Side-chain replacements in a minibinder against BH0346

The target is the BH0346 protein from Bacillaceae.

Target sequence: MRRREKLISFRKGKNWSQQDVVDLLKVRYDVSITESYYGMIEQGVRMPSLTVAIAVSHLFQVEPSVLFGVPRRKAHDPNFSKIRNGFDKRDE

Starting binder sequence: HLNLSPKARKELKKVVKVAKKEMKERGVKGAKKKAKQLEEALNVIIENAEDDEKVMKALVKLMKVIAEAGLKRALKKLKKVLKEIE

Computed backbone of the complex, before any changes:
Amino acid sequence: MRRREKLISFRKGKNWSQQDVVDLLKVRYDVSITESYYGMIEQGVRMPSLTVAIAVSHLFQVEPSVLFGVPRRKAHDPNFSKIRNGFDKRDE
Amino acid sequence: HLNLSPKARKELKKVVKVAKKEMKERGVKGAKKKAKQLEEALNVIIENAEDDEKVMKALVKLMKVIAEAGLKRALKKLKKVLKEIE
């Protein structure tokens, strides 16, 4: 499991809880996800959907590649991956 | 690769058309500038359809303009297209 340290760091830099992010995603982008689901994204257990990835990237004003990695023509994954076209739901 | 079929590209063009119409209907401030930003992002997507990184950056720009301007109909349509191409 690989935590998304940059994503976590950007959230903490804004002094936001995970619930704060979830609330902002709903208010700003009409994106409805649970705090648990968002937490799993931060822990690298879940890949976000494309909609969520785009919304989070705008929310933090950071390029998607910085937060979620550059899509590879193939996932770099010992057993799963989160990366190329990897905004589809797929375990890393 | 994101799935940018001809249908998906057509739907993205519709997102921009809906956004422009919605801005006019609501009298959105800076609509001309925002419309240019939407068209530029759309052109990047169409011209760079095989480059996922460029496409994703342009999609963030589309969402930025649409969401910041409060264009709820355009946002809903954009999200639908994002499900199609992911």
């Amino acid at each position: 499991m690989r935590r998304r340290e940059k994503l976590i760091s950007f959230r903490k830099g804004k002094n936001w809880s995970q619930q704060d992010v979830v609330d902002l995603l709903k208010v700003r982008y009409d994106v409805s996800i649970t705090e648990s689901y968002y937490g799993m994204i931060e822990q690298g257990v879940r890949m976000p959907s494309l909609t969520v990835a785009i919304a989070v990237s705008h929310l933090f004003q950071v390029e998607p590649s910085v937060l979620f990695g550059v899509p590879r023509r193939k996932a770099h994954d010992p057993n799963f991956s989160k990366i190329r076209n990897g905004f589809d739901k797929r375990d890393e | 690769h994101l799935n940018l079929s001809p249908k998906a590209r057509k739907e993205l063009k519709k997102v921009v058309k809906v956004a422009k119409k919605e801005m006019k209907e609501r009298g959105v401030k800076g609509a001309k500038k925002k419309a240019k930003q939407l068209e530029e992002a759309l052109n990047v997507i169409i011209e760079n359809a095989e480059d996922d990184e460029k496409v994703m950056k342009a999609l963030v720009k589309l969402m930025k303009v649409i969401a910041e301007a409060g264009l709820k109909r355009a946002l809903k349509k954009l999200k639908k297209v994002l499900k199609e191409i992911e």

All structures and binding outcomes here are computed predictions, with no experimental measurement behind them.

Trial 1 makes the binder replacements K64→Q/L75→P/L82→Y and gives a far poorer predicted binder than the starting design, which remains the parent, the best design so far. In the parent, K64 on helix 3 lies against target H58, while on helix 4 L75 meets target Y29 and L82 meets target L50 and T51. The variant cannot be placed reliably on the target. Proline may break helix 4, and tyrosine may crowd its site, but neither is tested alone.

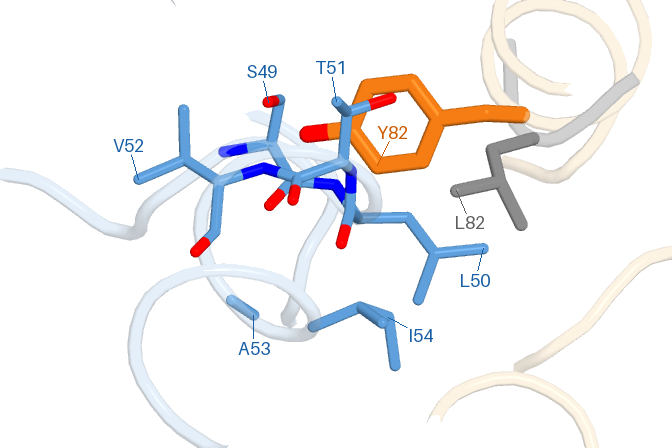
L82→Y near target L50, T51 and I54, with the variant laid onto the parent's pose; the old side chain is gray, the new one orange and the target residues blue. Here and below, any dashes link polar atoms that lie close in one sampled model; the discussion ignores those that don't recur across predictions.

Trial 2, E68→D, leaves predicted binding about the same, and the parent stays. The glutamate on helix 3 rests against target H58 and hydrogen bonds to it. Aspartate, one methylene shorter, hardly reaches the histidine, which suggests that this bond contributes little.

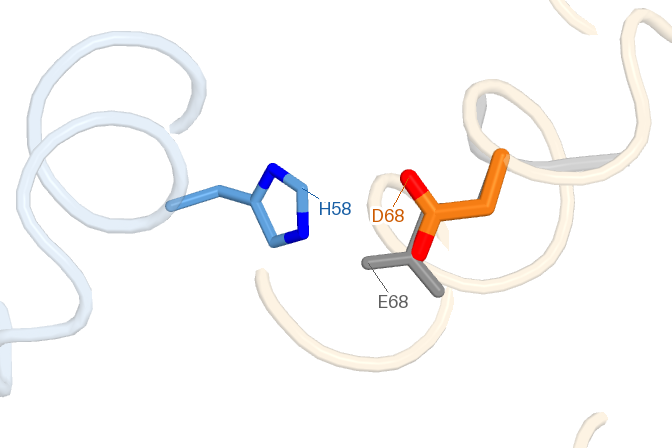
E68→D beside target H58.

In trial 3, E86→W is computed to be strongly unfavorable. The binder's last residue touches target L50 and hydrogen bonds to its backbone. Tryptophan keeps the contact but loses the bond, and binder K79 also loses its bond to the backbone of target Y29. A new salt bridge from binder K83 to target D91 apparently cannot compensate.

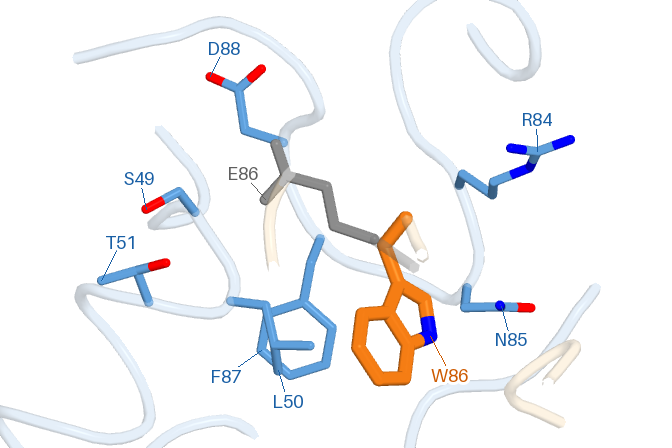
E86→W with target L50, T51 and F87 among the surrounding residues.

Trial 4 tries E86→Q, and the predicted effect is positive. Glutamine retains both the contact with target L50 and the backbone hydrogen bond, and adds a contact with target K89. Elsewhere, binder L2 reaches target F87 and binder E53 reaches target S65. The comparison with tryptophan suggests that this site suits a slender polar side chain, with no need for a negative charge. This variant becomes the parent.

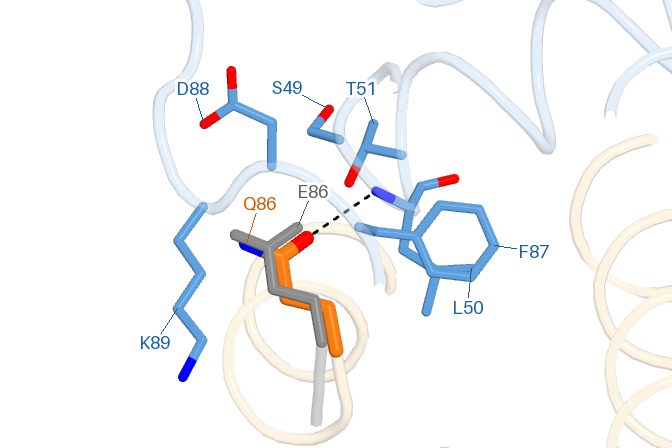
E86→Q near target L50, F87, D88 and K89.

Trial 5, H1→N/K64→M, yields a poorer predicted binder. The binder's first residue only grazes target N85 in either form, and methionine lies against target H58 just as lysine does. These contacts do not explain the decline, and both replacements are dropped.

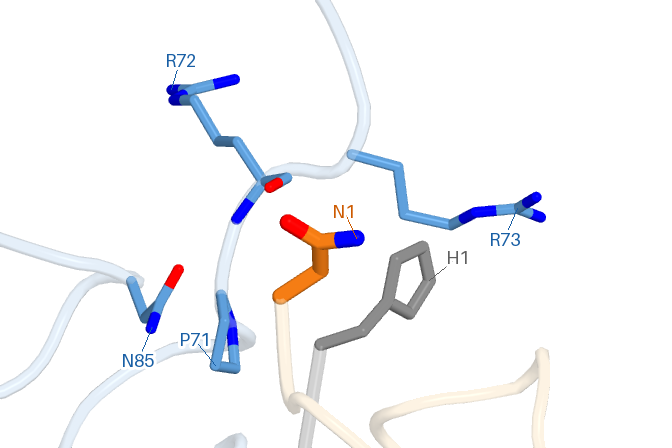
H1→N near target P71, R72, R73 and N85.

With V18→A in trial 6, predicted binding is essentially unchanged. Neither side chain at this helix 1 position makes a lasting contact with the target. Binder Q86 gains a contact with target F87 to no evident benefit, and the parent is kept.

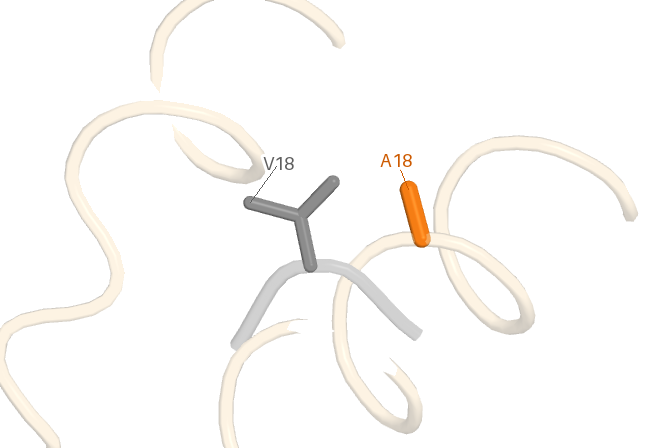
V18→A, with no target residue close enough to be drawn.

Trial 7 combines M56→V/K57→Q on helix 3, with a strongly negative predicted effect. The long, flexible methionine spans target L50, I54, P64 and F87, whereas valine reaches only P64 and F87. Glutamine gives up the lysine's salt bridge to target E63. Contacts from binder L2 to target L50 and binder K79 to target T51 also vanish. Reduced hydrophobic coverage and the lost charge pair could both contribute.

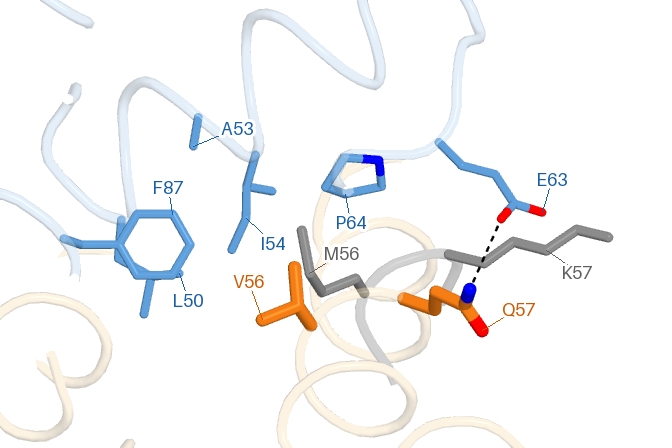
M56→V/K57→Q facing target L50, I54, E63, P64 and F87.

In trial 8, E47→Q/L59→A/I85→M is computed to be highly unfavorable. Binder E47 on helix 2 has no stable target contact, but L59 on helix 3 meets target I54, and I85 on helix 4 meets target L50. No dependable binding arrangement emerges for the variant. Alanine could leave a gap beside target I54, although its effect cannot be separated from the other two.

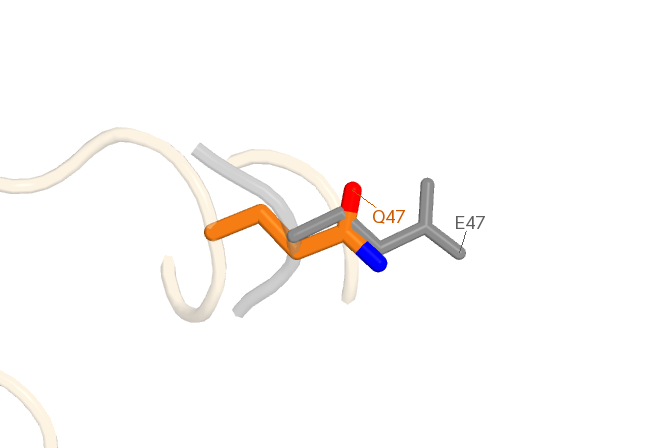
E47→Q, with the variant laid onto the parent's pose and no target residue near enough to show.

Trial 9, V60→F/L75→V/Q86→L, produces a much poorer predicted binder. In the parent, V60 on helix 3 nestles among target I54, H58 and P64. The variant's placement is uncertain, so any explanation rests on chemistry: phenylalanine may be too large there, valine at 75 may fall short of target Y29, and a leucine side chain at 86 cannot hydrogen bond to the backbone of target L50.

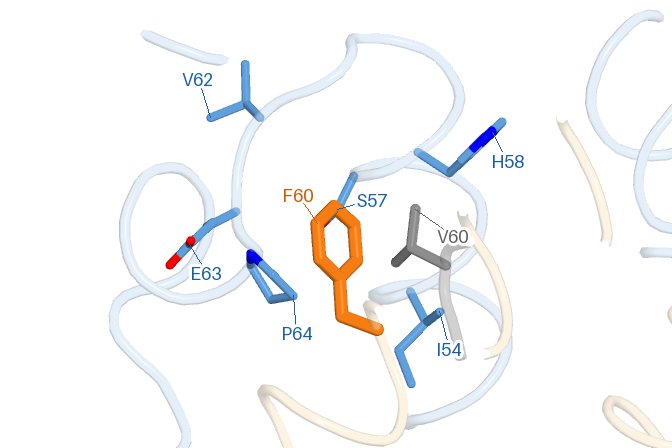
V60→F among target I54, S57, H58 and P64.

Trial 10, E50→G/D52→Y, produces a better predicted binder. Neither original residue holds a steady contact with the target, and nor does the new loop glycine. The tyrosine on helix 3, however, lies against target V70, P71 and F87, while binder E53 moves from target S65 to V70. An aromatic ring covering this nonpolar loop patch is a plausible source of the gain, though glycine or the removal of two negative charges may also help. Both replacements enter the parent.

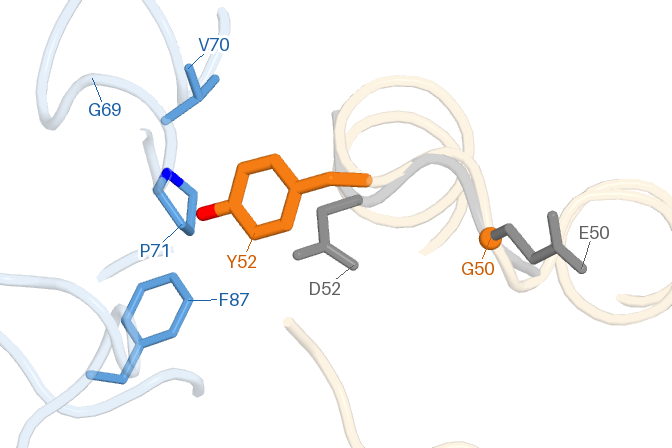
E50→G/D52→Y with target G69, V70, P71 and F87.

Trial 11 makes H1→S, which is computed to be about neutral. Histidine only brushes target P71, R84 and N85, and serine only brushes N85. This end of the binder seems to contribute little, and the parent keeps its histidine.

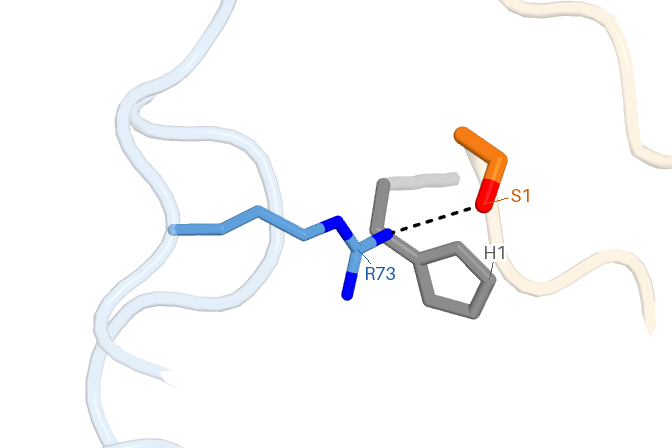
H1→S near target R73, with the old binder laid onto the new pose.

For V60→W in trial 12, the predicted effect is large and negative. Tryptophan keeps the valine's contacts with target I54, H58 and P64 and adds S57, V62 and E63. Its neighbors rearrange: binder M56 loses target I54, binder L82 gains it, and binder M63 reaches target A55. The bulky ring probably disturbs a close fit, so touching more residues need not mean fitting them better.

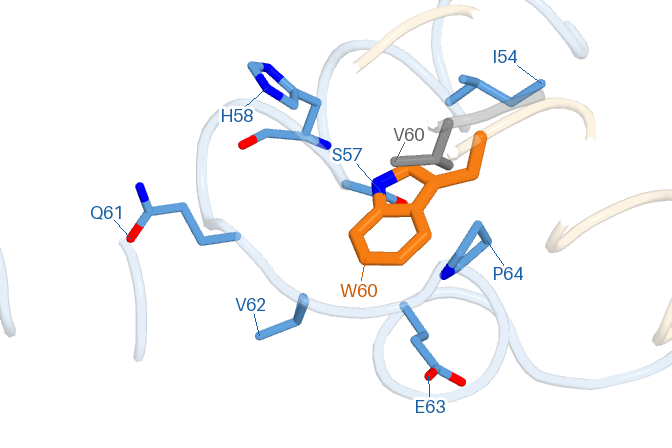
V60→W among target I54, S57, H58, V62, E63 and P64.

Trial 13 introduces Y52→L/L82→V/Q86→H, and the variant is a far poorer predicted binder. Leucine at 52 keeps target V70 but loses P71 and F87. Valine at 82 retains target L50 and T51 and adds I54. Position 86 gives up its hydrogen bonds to the backbone of target L50 and D88 and moves to target R84 and N85. New backbone bonds to N85 appear not to offset the reduced loop coverage and the displaced terminus.

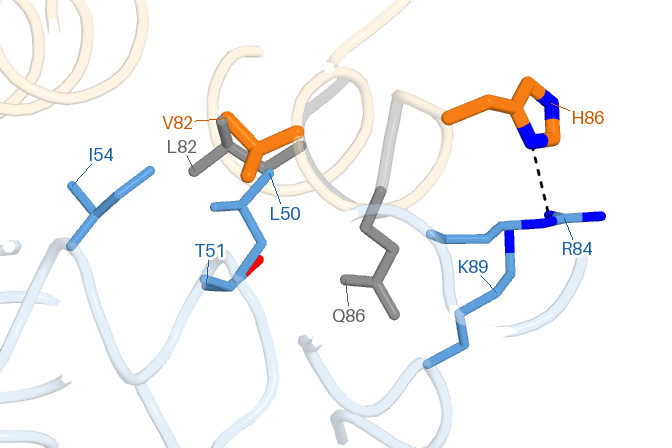
L82→V/Q86→H with target L50, T51, I54, R84 and K89, the old binder laid onto the new pose.

In trial 14, Y52→M/E53→M is computed to be unfavorable. Methionine at 53 removes a negative charge close to target E63, which should in principle help, and trades target V70 for S65. Methionine at 52 only skims target N85 and F87. Losing the tyrosine's coverage of the loop may outweigh any relief of repulsion.

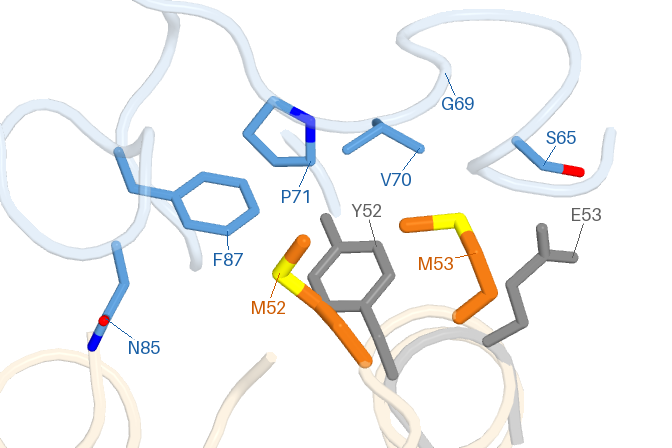
Y52→M/E53→M near target S65, V70, P71, N85 and F87.

Trial 15 pairs K57→R/L82→I, and the predicted effect is strongly negative. Arginine forms a salt bridge with target E63, which the lysine scarcely reaches in this parent, and isoleucine adds target I54 to L50 and T51. Yet binder E53, M56 and I85 lose their contacts with target V70, I54 and L50, respectively. Isoleucine branches close to the backbone and may unsettle the surrounding fit, but the arginine could also be responsible.

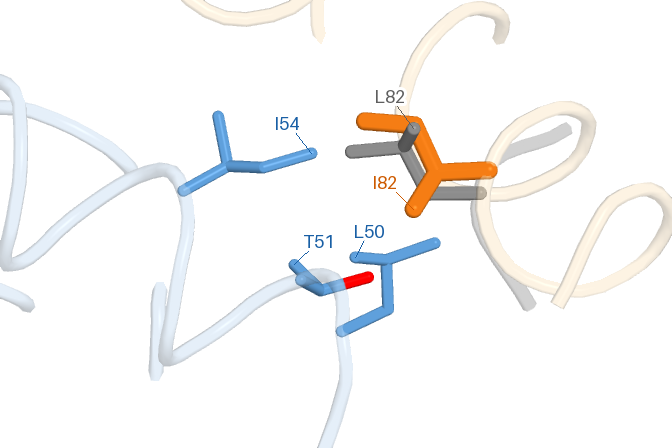
L82→I against target L50, T51 and I54.

In trial 16, H1→S/M23→L/A67→S is computed to be favorable. Serine at 1 only grazes target P71, position 23 on helix 1 has no stable target contact in either form, and serine at 67 on helix 3 sits against target Y29 as alanine does. The contacts leave the gain unexplained. H1→S alone is neutral in trial 11, which points toward the other two replacements or the combination. All three are carried forward.

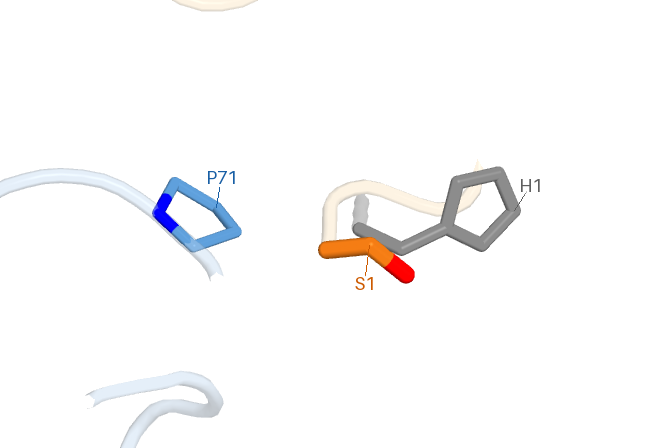
H1→S beside target P71.

Trial 17, L4→I/I45→V/L75→K, gives a much poorer predicted binder. Binder positions 4, in a loop, and 45, on helix 2, make no lasting target contact before or after. Lysine at 75 still meets target Y29 and adds a hydrogen bond to the backbone of target R28, but binder M56 loses target I54 and binder K79 loses target T51. A charged group may suit this site less than leucine does, although the other replacements could alter the binder's own fold.

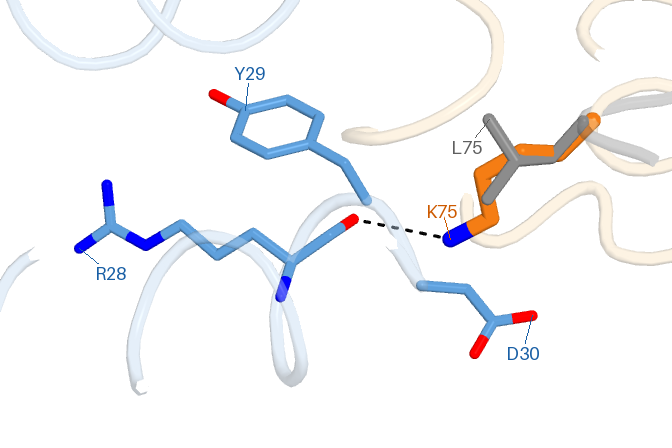
L75→K beside target R28, Y29 and D30.

Trial 18 makes L23→M/L82→M with no appreciable change in predicted binding, so the parent stands. Position 23 returns to methionine, still without a steady target contact. Methionine at 82 keeps target L50 and T51 and adds I54, while binder L59 gains target L50. A flexible, unbranched hydrophobic side chain seems acceptable at 82, unless the two replacements offset each other.

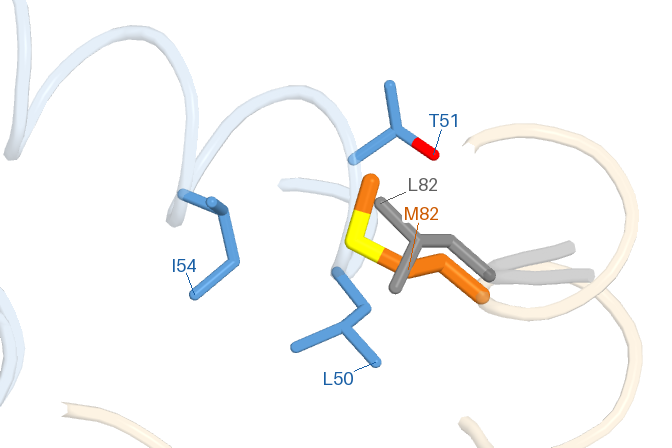
L82→M against target L50, T51 and I54.

In trial 19, M63→F has a large negative predicted effect. Methionine on helix 3 bridges target Y29 and I54, whereas phenylalanine retains only I54, and the whole binder shifts. Binder E68 gains a salt bridge to target R28, but binder Y52 loses target P71 and F87, and binder M56 loses target I54. The rigid ring probably cannot fit where methionine bends, and the cost spreads along the helix.

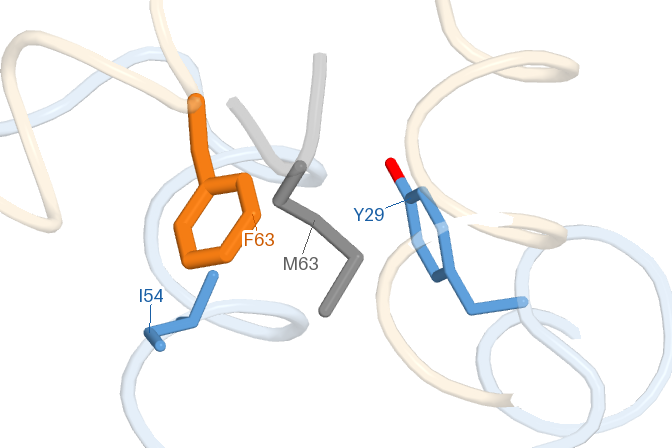
M63→F with target Y29 and I54.

The best design overall comes from trial 16 and carries H1→S/M23→L/E50→G/D52→Y/A67→S/E86→Q. It is a far better predicted binder than the starting design, and its interface is modelled with confidence.

Final binder sequence: SLNLSPKARKELKKVVKVAKKELKERGVKGAKKKAKQLEEALNVIIENAGDYEKVMKALVKLMKVISEAGLKRALKKLKKVLKEIQ

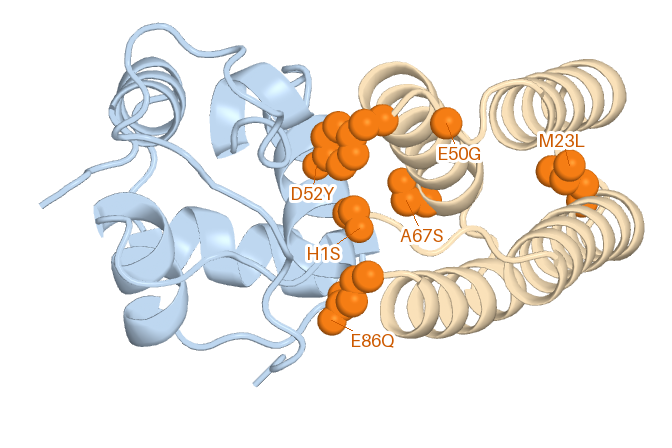
The whole final complex, with the target pale blue, the binder pale orange and side chains that differ from the start as orange spheres.

The predictions favor a closely fitted hydrophobic face on binder helices 3 and 4. Binder M56, L59, V60 and M63 gather around target I54, L82 and I85 cover target L50, and L75 joins M63 and the small S67 at target Y29. Single replacements support keeping a compact valine at 60 and a flexible methionine at 63. Combined replacements suggest, less firmly, methionine at 56, leucine at 59 and 75, leucine or methionine at 82, and tyrosine at 52 to cover target V70, P71 and F87.

At the edge, the predictions favor glutamine at binder position 86, hydrogen bonded to the backbone of target L50. Binder K79 bonds to the backbone of target Y29 and D30 and pairs with the charge of D30, though it is never replaced, while the bond from binder E68 to target H58 appears dispensable. The changes to avoid are large aromatic side chains at binder positions 60, 63 and 86, probably proline within helix 4 and valine or isoleucine at 82, and any new polar contact that comes at the expense of the hydrophobic fit.